# Designing a minibinder against a Thermoprotei HAD family hydrolase

The target is a HAD family hydrolase from Thermoprotei.

Target sequence: MIRAVTFDVWDTLLNLKVAREAMIGAVSRATGRPVDDVRKAVSEADRHVRRLRQLRGLSGAESVRASVSYLASSLGYGGDLLQVINDAVASLDVSAVAFQDSLEAVRDVRGLGLRVGVLGNTLFWSSSATRRLLSRAFGDAFDFMGFADEIGHSKPSPEAFLAAAKGLGVDVSELVHVGDRASEDLGGALAAGLRAVLVARGRVSEAIVLPELGFAVVPDLRGLRQVILELSTR

Starting binder: MITKEELKKFIEESKVEFTDELLELLDADDENFGPFFDDISDIILEKYKKGKIKEKEALKMIYFIAKNSPEYYRRNR

The two are predicted to dock like this:
């Protein structure tokens, strides 16, 4: 029986592109570098830190510092960009950054009597910026908020999903994780004993539910309530 | 546990039209191998959107890749 749902944040509940463009603009202003130079540096930092995580297993906090340091170095900037980036993301207009279907989906899942949480990895900005946005967009809708820079474990690590299950007071078999990354969200959740929903915005036209494999792929969050019910079949 | 060679064999045995594109990602710079799982899943979904692979086959490939990726990261850390 499903008793709880966790949501990934970026590109599941909140639009990553909006946050990345705000970061790019703020960094351009702080460094004096053209926006296109900053955009390229952000792309390179993203790739570099993902490689470091593969090779060395960075914590969420280490991933934030590594990405910010790489970005500053790429731009020849001697200062610390973390506060610049955190401020830019935390001040985003929630109507611009929150997906409209995510607001409805969280409400619908809560309406099923399920506990609801978030489980997010961290890159470029601290979880504090993301928490501020989530509180402004969703109010007190989340029973648990877990972020890699705070809990010390990143998805797809099973420890991240176990922390979420513990924080929600459920067994891993009672938890569904909803996220947009095949390895970090879908793979990590299934390996930890959860069921999962892969959000493939713009990649599929309708929900595809495979209860026998414990997962679904959805085009957006509009039909999530029904997908969770189908994954819950006895 | 899946190795790089086992993943290559899985991709080759799928016989999808875009096998070469997937194998090129796998054979690229070894430093990028870890992110490969998300990249290949994204390619599979794009090909599904374009009608180049059937629904069930696309999901079987995504399931296989996703299921095996967390253990690969742990082994290679």
């Amino acid at each position: 029986m499903i008793r709880a749902v966790t949501f990934d944040v970026w590109d599941t509940l909140l639009n990553l592109k909006v946050a990345r463009e705000a970061m790019i603009g703020a960094v351009s202003r702080a460094t004096g570098r053209p926006v296109d130079d900053v955009r390229k540096a952000v792309s390179e930092a993203d790739r570099h830190v993902r490689r470091l995580r593969q090779l060395r297993g960075l914590s969420g906090a280490e991933s934030v510092r590594a990405s910010v340091s790489y970005l500053a170095s790429s731009l020849g900037y001697g200062g610390d960009l973390l506060q610049v980036i955190n401020d830019a993301v935390a001040s985003l207009d929630v109507s611009a950054v929150a997906f409209q279907d995510s607001l409805e989906a969280v409400r619908d899942v809560r309406g099923l009597g399920l506990r609801v949480g978030v489980l997010g990895n961290t890159l470029f900005w601290s979880s504090s910026a993301t928490r501020r946005l989530l509180s402004r967009a969703f109010g007190d809708a989340f029973d648990f908020m877990g972020f890699a820079d705070e809990i010390g474990h990143s998805k797809p690590s099973p420890e991240a999903f176990l922390a979420a299950a513990k924080g929600l007071g459920v067994d891993v078999s009672e938890l569904v994780h909803v996220g947009d990354r095949a390895s970090e969200d879908l793979g990590g959740a299934l390996a930890a004993g959860l069921r999962a929903v892969l959000v493939a915005r713009g990649r599929v036209s309708e929900a595809i539910v495979l209860p026998e494999l414990g997962f679904a792929v959805v085009p957006d969050l509009r039909g999530l309530r029904q997908v969770i019910l189908e994954l819950s079949t006895r | 546990m899946i190795t790089k060679e086992e993943l290559k064999k899985f991709i080759e045995e799928s016989k999808v039209e875009f096998t070469d594109e997937l194998l090129e990602l796998l054979d690229a710079d070894d430093e990028n191998f870890g992110p490969f799982f998300d990249d290949i899943s994204d390619i599979i979904l794009e090909k599904y959107k374009k009608g180049k692979i059937k629904e069930k086959e696309a999901l079987k490939m995504i399931y296989f890749i996703a299921k095996n990726s967390p253990e690969y990261y742990r082994r290679n850390r």

Every structure here is computed, as is every verdict on whether a mutation strengthens, weakens or preserves binding; none is measured.

## The contact faces of helices 3 and 4

With valine in place of Ile62, the binder is predicted to hold the target more loosely, so isoleucine stays. In helix 4, Ile62 only grazes the target's Leu186 and Leu198, and valine does much the same while also brushing Ala182. The binder's Glu46 loses contact with target Arg203. Perhaps the shorter side chain fills this hydrophobic space less well, though the contacts say little.

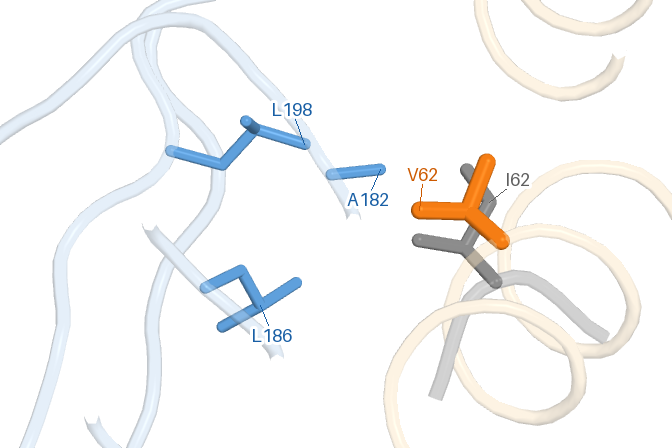
Valine (orange) in place of Ile62 (gray), with the target's Ala182, Leu186 and Leu198 in blue. Each close-up shows one of several predicted models, with close polar atoms joined by dashes; the text counts only contacts that most of the models share.

The likely effect of glutamate in place of Asp38, together with tyrosine in place of Ala66, is much weaker predicted binding. No reliable complex emerges, and both are dropped. Asp38, in helix 3, forms a salt bridge with the target's Arg181 and hydrogen bonds to the backbone of Ala182 and Ser183, while Ala66 rests against target Leu186. A longer acid could spoil that geometry, or a bulky ring could find no room.

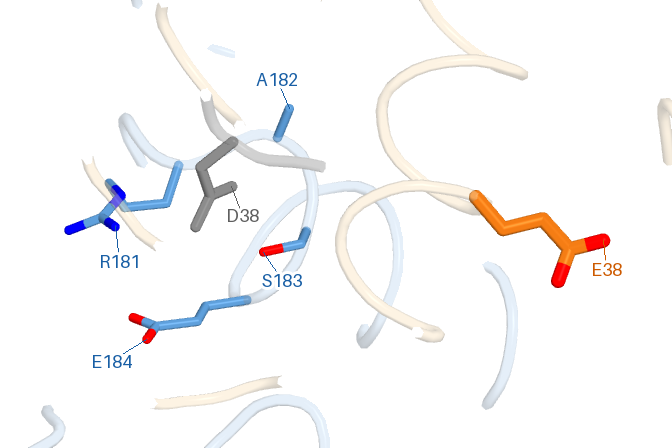
Glutamate in place of Asp38, laid onto the earlier pose, with target Arg181, Ala182, Ser183 and Glu184.

A design with isoleucine in place of Tyr73 is judged, in the model, about equivalent to the best design so far, and is not kept. Tyrosine lies against the target's Pro156, whereas isoleucine only skims Pro156 and Ser183. The binder's Pro70 and Arg74 also lose contact with target Ala191 and Pro158, respectively, so this end of helix 4 seems forgiving.

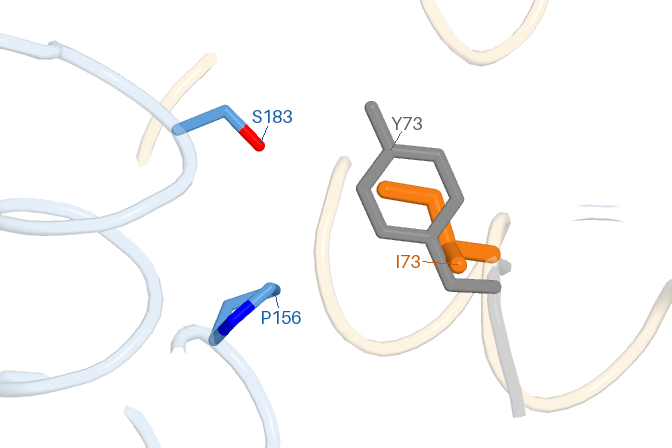
Isoleucine in place of Tyr73, with target Pro156 and Ser183.

Glycine in place of Asp42, combined with leucine in place of Arg74, produces far looser predicted binding, and neither is retained. Asp42 pairs with the target's Arg203, and Arg74 touches target Pro158; the variant has no dependable pose. Glycine both removes the charge and tends to destabilize a helix, which makes it a plausible culprit, but the pair cannot be separated.

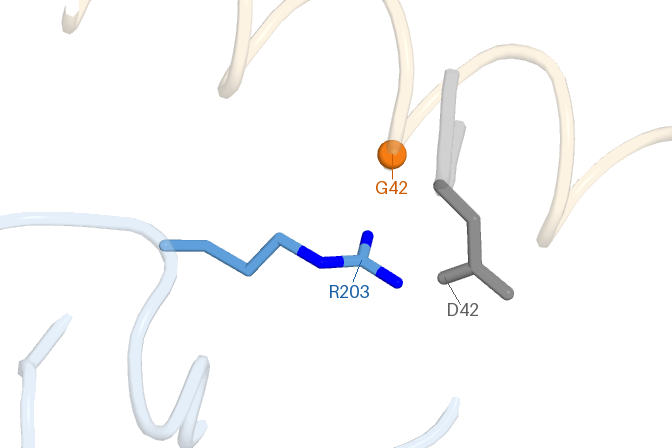
Glycine in place of Asp42, with target Arg203.

## The loop before helix 3 and the target's 202–205 loop

The design with glycine in place of Asn32 is predicted to bind more strongly, and it becomes the best design so far. Neither residue makes steady contact with the target. Elsewhere, the binder's Tyr48 now reaches target Ile208, and its Asp38 no longer sits close to the like charge of target Glu184. The effect looks indirect: glycine may let the loop take a shape that seats the binder better.

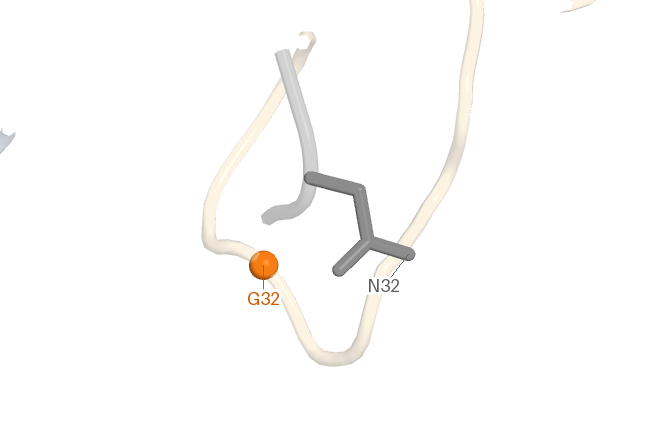
Glycine in place of Asn32, with the old binder laid onto the new pose and no target residue near enough to draw.

With leucine in place of Phe33 and glutamate in place of Lys49, the binder is expected to grip more tightly, and both mutations carry forward. Leucine keeps phenylalanine's contacts with the target's Arg51, Leu52 and Leu55, giving up His48. Lys49 hydrogen bonds to the backbone of target Gly202 and lies against Arg203; glutamate instead rests on Val204 and hydrogen bonds to both the backbone and side chain of Ser205. A carboxylate suits such donors, and avoids placing a positive charge beside an arginine.

In helix 4, Lys56 gains a salt bridge to target Glu212, Ile62 meets target Phe215, and Lys67 meets target Leu190, although Tyr48 in helix 3 leaves target Val204. The credit belongs to the two mutations jointly.

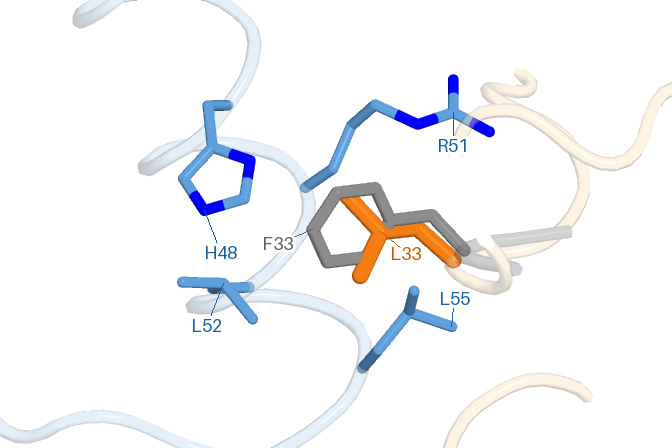
Leucine in place of Phe33, with target His48, Arg51, Leu52 and Leu55.

The computed effect of tryptophan in place of Glu49, along with methionine in place of Lys60, is that binding gets much weaker, and both are discarded. Tryptophan lies across the target's Arg203, Val204 and Ser205 but lacks glutamate's hydrogen bonds. Position 60 is marginal with either residue, just brushing target Leu213. The whole binder shifts, taking its Leu33 off target Arg51 and Leu55 and its Lys56 off target Leu210. Losing the polar anchor may be what lets it move.

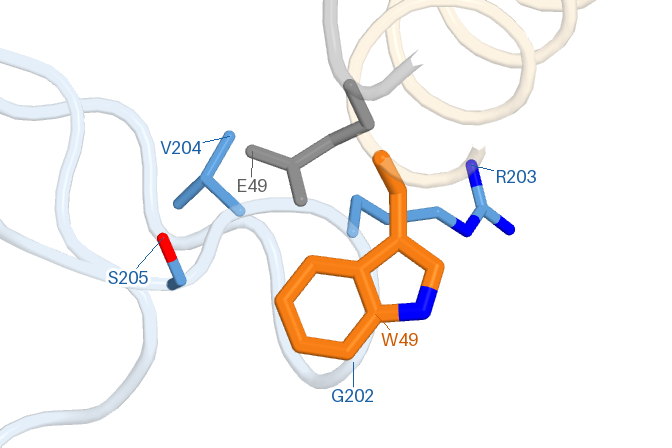
Tryptophan in place of Glu49, with target Gly202, Arg203, Val204 and Ser205.

Set against the best design so far, aspartate in place of Glu31 is computed to be roughly equivalent, so glutamate remains. In the current pose Glu31 hardly reaches the target's His48, while aspartate forms a salt bridge with target Arg51. An exposed ion pair on a flexible loop may gain little over being in water.

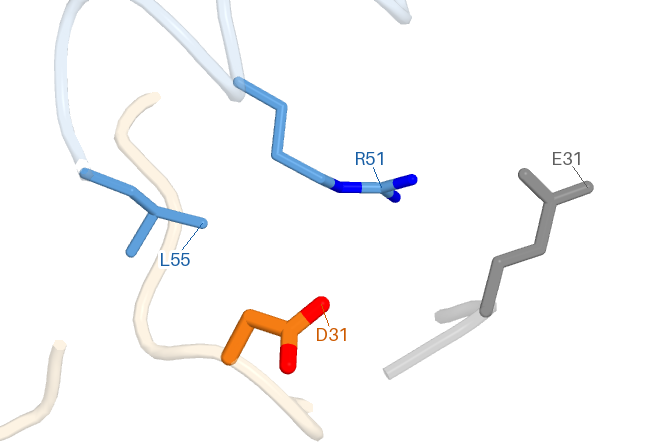
Aspartate in place of Glu31, with the old binder laid onto the new pose and target Arg51 and Leu55 drawn.

Proline in place of Glu49 and valine in place of Tyr73 together give far looser predicted binding, with no trustworthy pose, and are set aside. Proline cannot reproduce glutamate's hydrogen bonds to target Ser205 and may distort helix 3. Tyr73 by now hydrogen bonds to the target's Gln54 and lies against Leu55, so its earlier tolerance of isoleucine does not clear valine of blame.

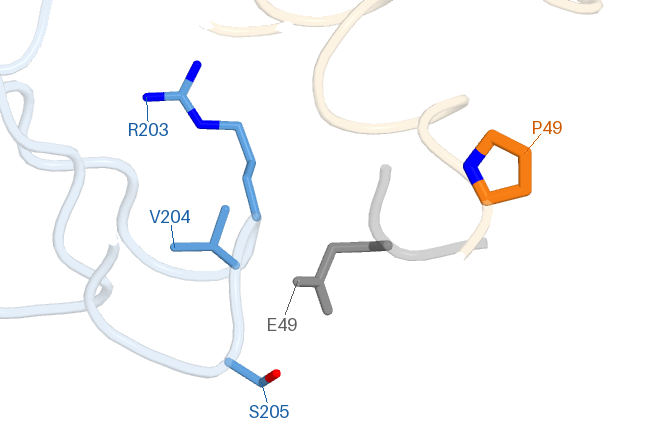
Proline in place of Glu49, laid onto the earlier pose, with target Arg203, Val204 and Ser205.

## The target's hydrophobic strands and their edges

The design with phenylalanine in place of Leu59 is expected to bind on par with the best design so far, and leucine is kept. Both side chains sit on the target's Ile208, Leu210, Phe215 and Val217, so this patch can accommodate a ring. Any benefit may be offset elsewhere: the binder's Lys56 loses target Leu210 and Glu212, and its Arg77 loses a hydrogen bond to the backbone of target Leu55.

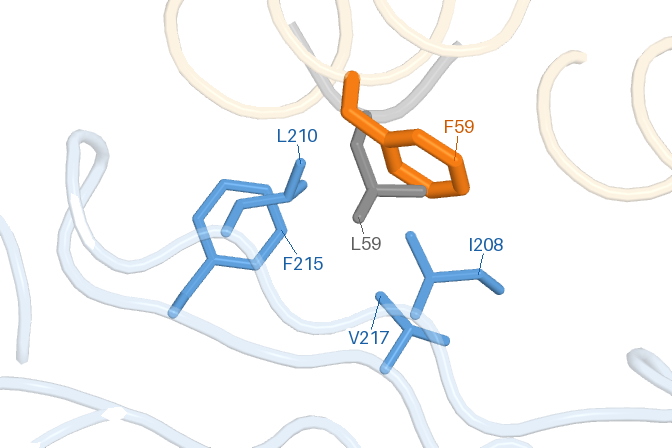
Phenylalanine in place of Leu59, with target Ile208, Leu210, Phe215 and Val217.

With arginine in place of Leu45 and aspartate in place of Glu49, the binder is predicted to hold far more loosely, and neither survives. The model finds no convincing placement. Leu45 normally nestles against the target's Val204 and Val217, an unwelcoming spot for a charge. Aspartate keeps glutamate's charge but may be too short to reach target Ser205.

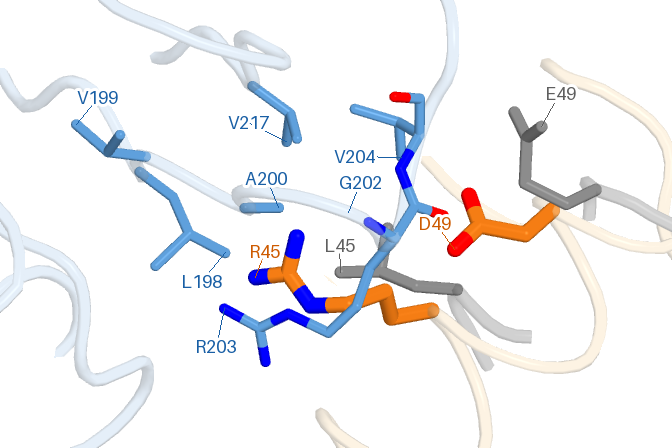
Arginine in place of Leu45 and aspartate in place of Glu49, laid onto the earlier pose, with target residues including Arg203, Val204 and Val217.

The predicted effect of tryptophan in place of Lys56, plus phenylalanine in place of Lys67, is a large loss of binding. The pose is again unresolved, and the lysines stay. Lys56 lays its chain on the target's Leu210 and pairs with Glu212, while Lys67 leans on target Leu190. Rigid aromatics may fit these edges poorly, and tryptophan cannot supply the salt bridge.

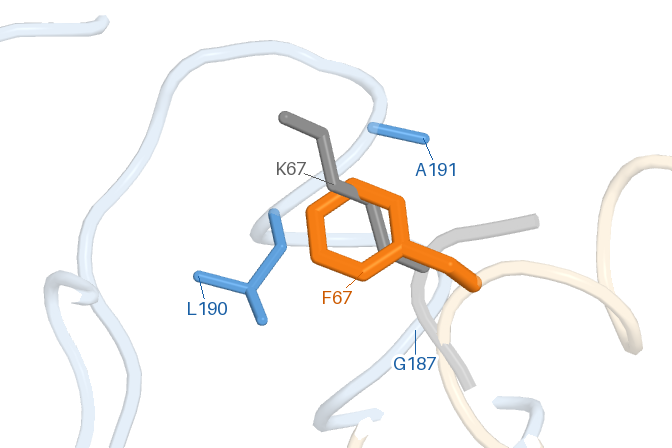
Phenylalanine in place of Lys67, with target Gly187, Leu190 and Ala191.

A design with glutamate in place of Asp39 and valine in place of Leu59 is judged worse in the model, and is not adopted. Asp39's salt bridge with the target's Arg47 disappears, as glutamate finds no steady partner. Valine keeps target Leu210 but loses Ile208, Phe215 and Val217, and the binder's Lys56 and Lys67 lose their holds too. Gains elsewhere, such as Pro70 touching target Ala191, apparently do not compensate. Since phenylalanine is tolerated at 59, valine may simply be too small, though the lost salt bridge could matter as well.

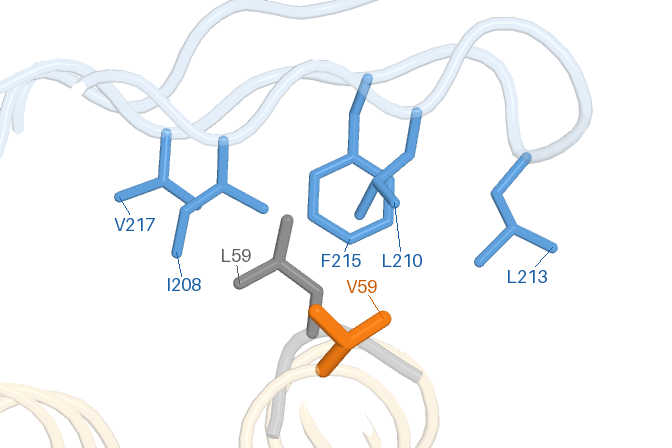
Valine in place of Leu59, with target Ile208, Leu210, Leu213, Phe215 and Val217.

Isoleucine in place of Leu45, paired with methionine in place of Glu55, produces much looser modelled binding, and both are rejected. Methionine touches the target's Ile208 just as glutamate does. Isoleucine, however, trades target Val204 and Val217 for Arg203. The binder's Tyr48 comes off target Ile208, and its Glu49 loses target Val204 and the Ser205 backbone. This suggests that shape matters at 45, since isoleucine branches closer to the backbone than leucine, although neither mutation is tested alone.

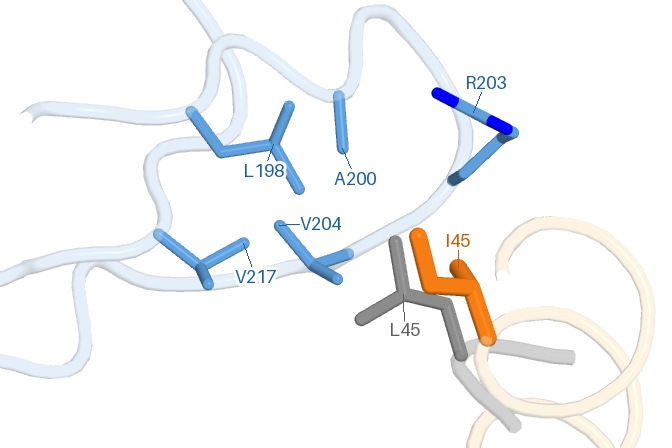
Isoleucine in place of Leu45, with target Leu198, Ala200, Arg203, Val204 and Val217.

## Around the target's Ala182, Arg51 and Leu55

The design with valine in place of Ser41 is expected to bind more strongly, and takes over as the best design so far. Serine scarcely reaches the target's Ala182, whereas valine sits firmly against it, presumably filling a small nonpolar gap. The binder's Asp38 also settles on Ala182, and its Lys67 reaches target Ala191. The gain comes despite Asp38 and Arg77 losing hydrogen bonds to the target backbone and Leu59 leaving target Val217.

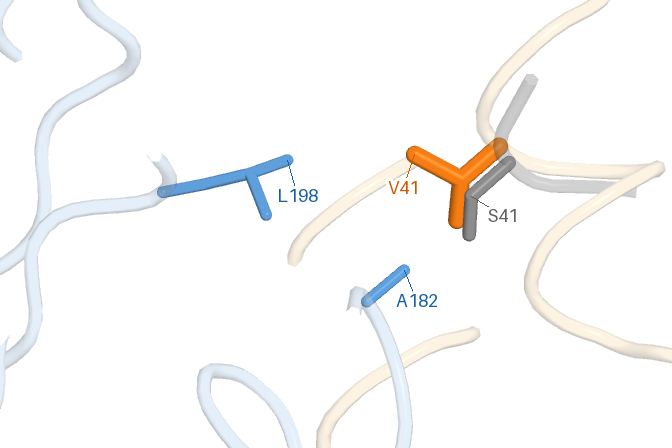
Valine in place of Ser41, with target Ala182 and Leu198.

With glutamate in place of Phe36 and tyrosine in place of Arg77, the binder is predicted to bind more tightly, and both are carried forward. Phe36 merely lies against the target's Arg51, while glutamate forms salt bridges with both Arg51 and Arg181, a good match for this basic surface. At the C-terminus, tyrosine keeps arginine's contact with target Leu55 but gives up a hydrogen bond to the backbone of Gln54. The binder's Asp38 moves its packing from target Ala182 to Arg181. The new salt bridges are an attractive explanation, but the tyrosine may contribute too.

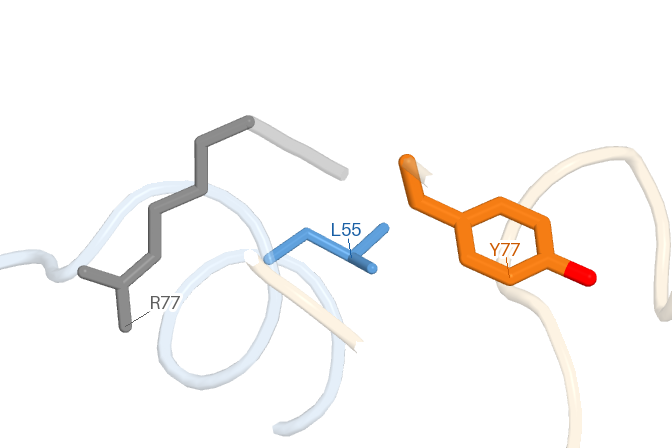
Tyrosine in place of Arg77, with the old binder laid onto the new pose and target Leu55 drawn.

Lysine in place of Leu33 leaves predicted binding neither stronger nor weaker, so leucine stays. Lysine still lies along the target's Arg51 but loses the backbone hydrogen bond to it and the contact with target Leu55. On Leu55, the binder's Arg74 takes over from its Tyr73, which may help explain why the change costs so little.

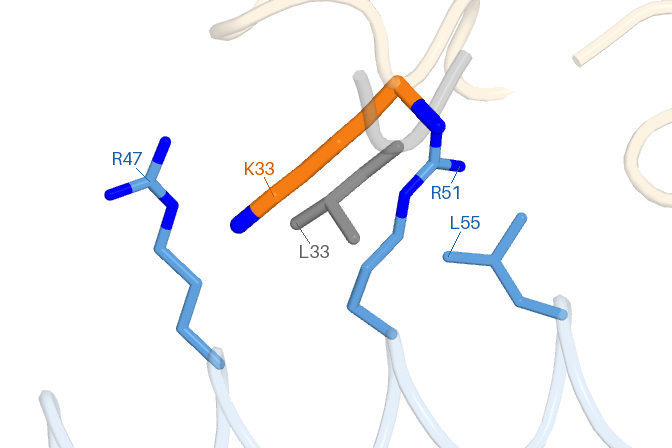
Lysine in place of Leu33, with target Arg47, Arg51 and Leu55.

## What this target wants

The best design overall carries Gly32, Leu33, Glu36, Val41, Glu49 and Tyr77. It has a confidently modelled interface and is predicted to bind far better than the starting binder.

Final binder: MITKEELKKFIEESKVEFTDELLELLDADDEGLGPEFDDIVDIILEKYEKGKIKEKEALKMIYFIAKNSPEYYRRNY

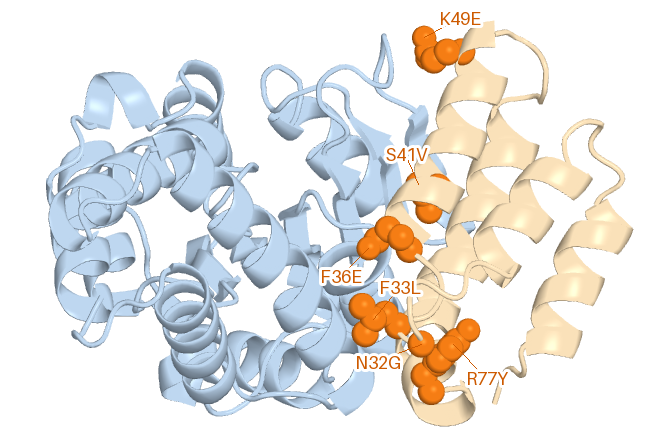
The final complex, with the target in pale blue, the binder in pale orange and the side chains that differ from the start as orange spheres.

The predictions favor acids facing the target's arginines: Glu36 between Arg51 and Arg181, Asp38 at Arg181, and Asp42 at Arg203. The binder's Asp30 and Glu31 add salt bridges to target Arg47, though either acid serves at 31. Glu49 supplies hydrogen bonds to target Ser205, and glycine at 32 appears to help without touching the target.

They also favor well-fitted hydrophobic side chains: valine at 41 against target Ala182, leucine at 45 on Val204 and Val217, leucine or phenylalanine at 59 on Ile208, Leu210 and Phe215, and isoleucine at 62 beside Phe215. Along the rest of helix 4, the final model keeps Tyr63 on target Leu213 and Phe215, a small Ala66 on Leu186, and flexible lysines at 56 and 67, the former paired with target Glu212. Positions 33 and 73 show some latitude.

The predictions argue against shortening Ile62 and, more tentatively because the mutations come in pairs, against shrinking Leu59, altering the acids at 38, 39, 42 or 49, putting a charge or an early branch at 45, and placing bulky aromatics at 56, 66 or 67.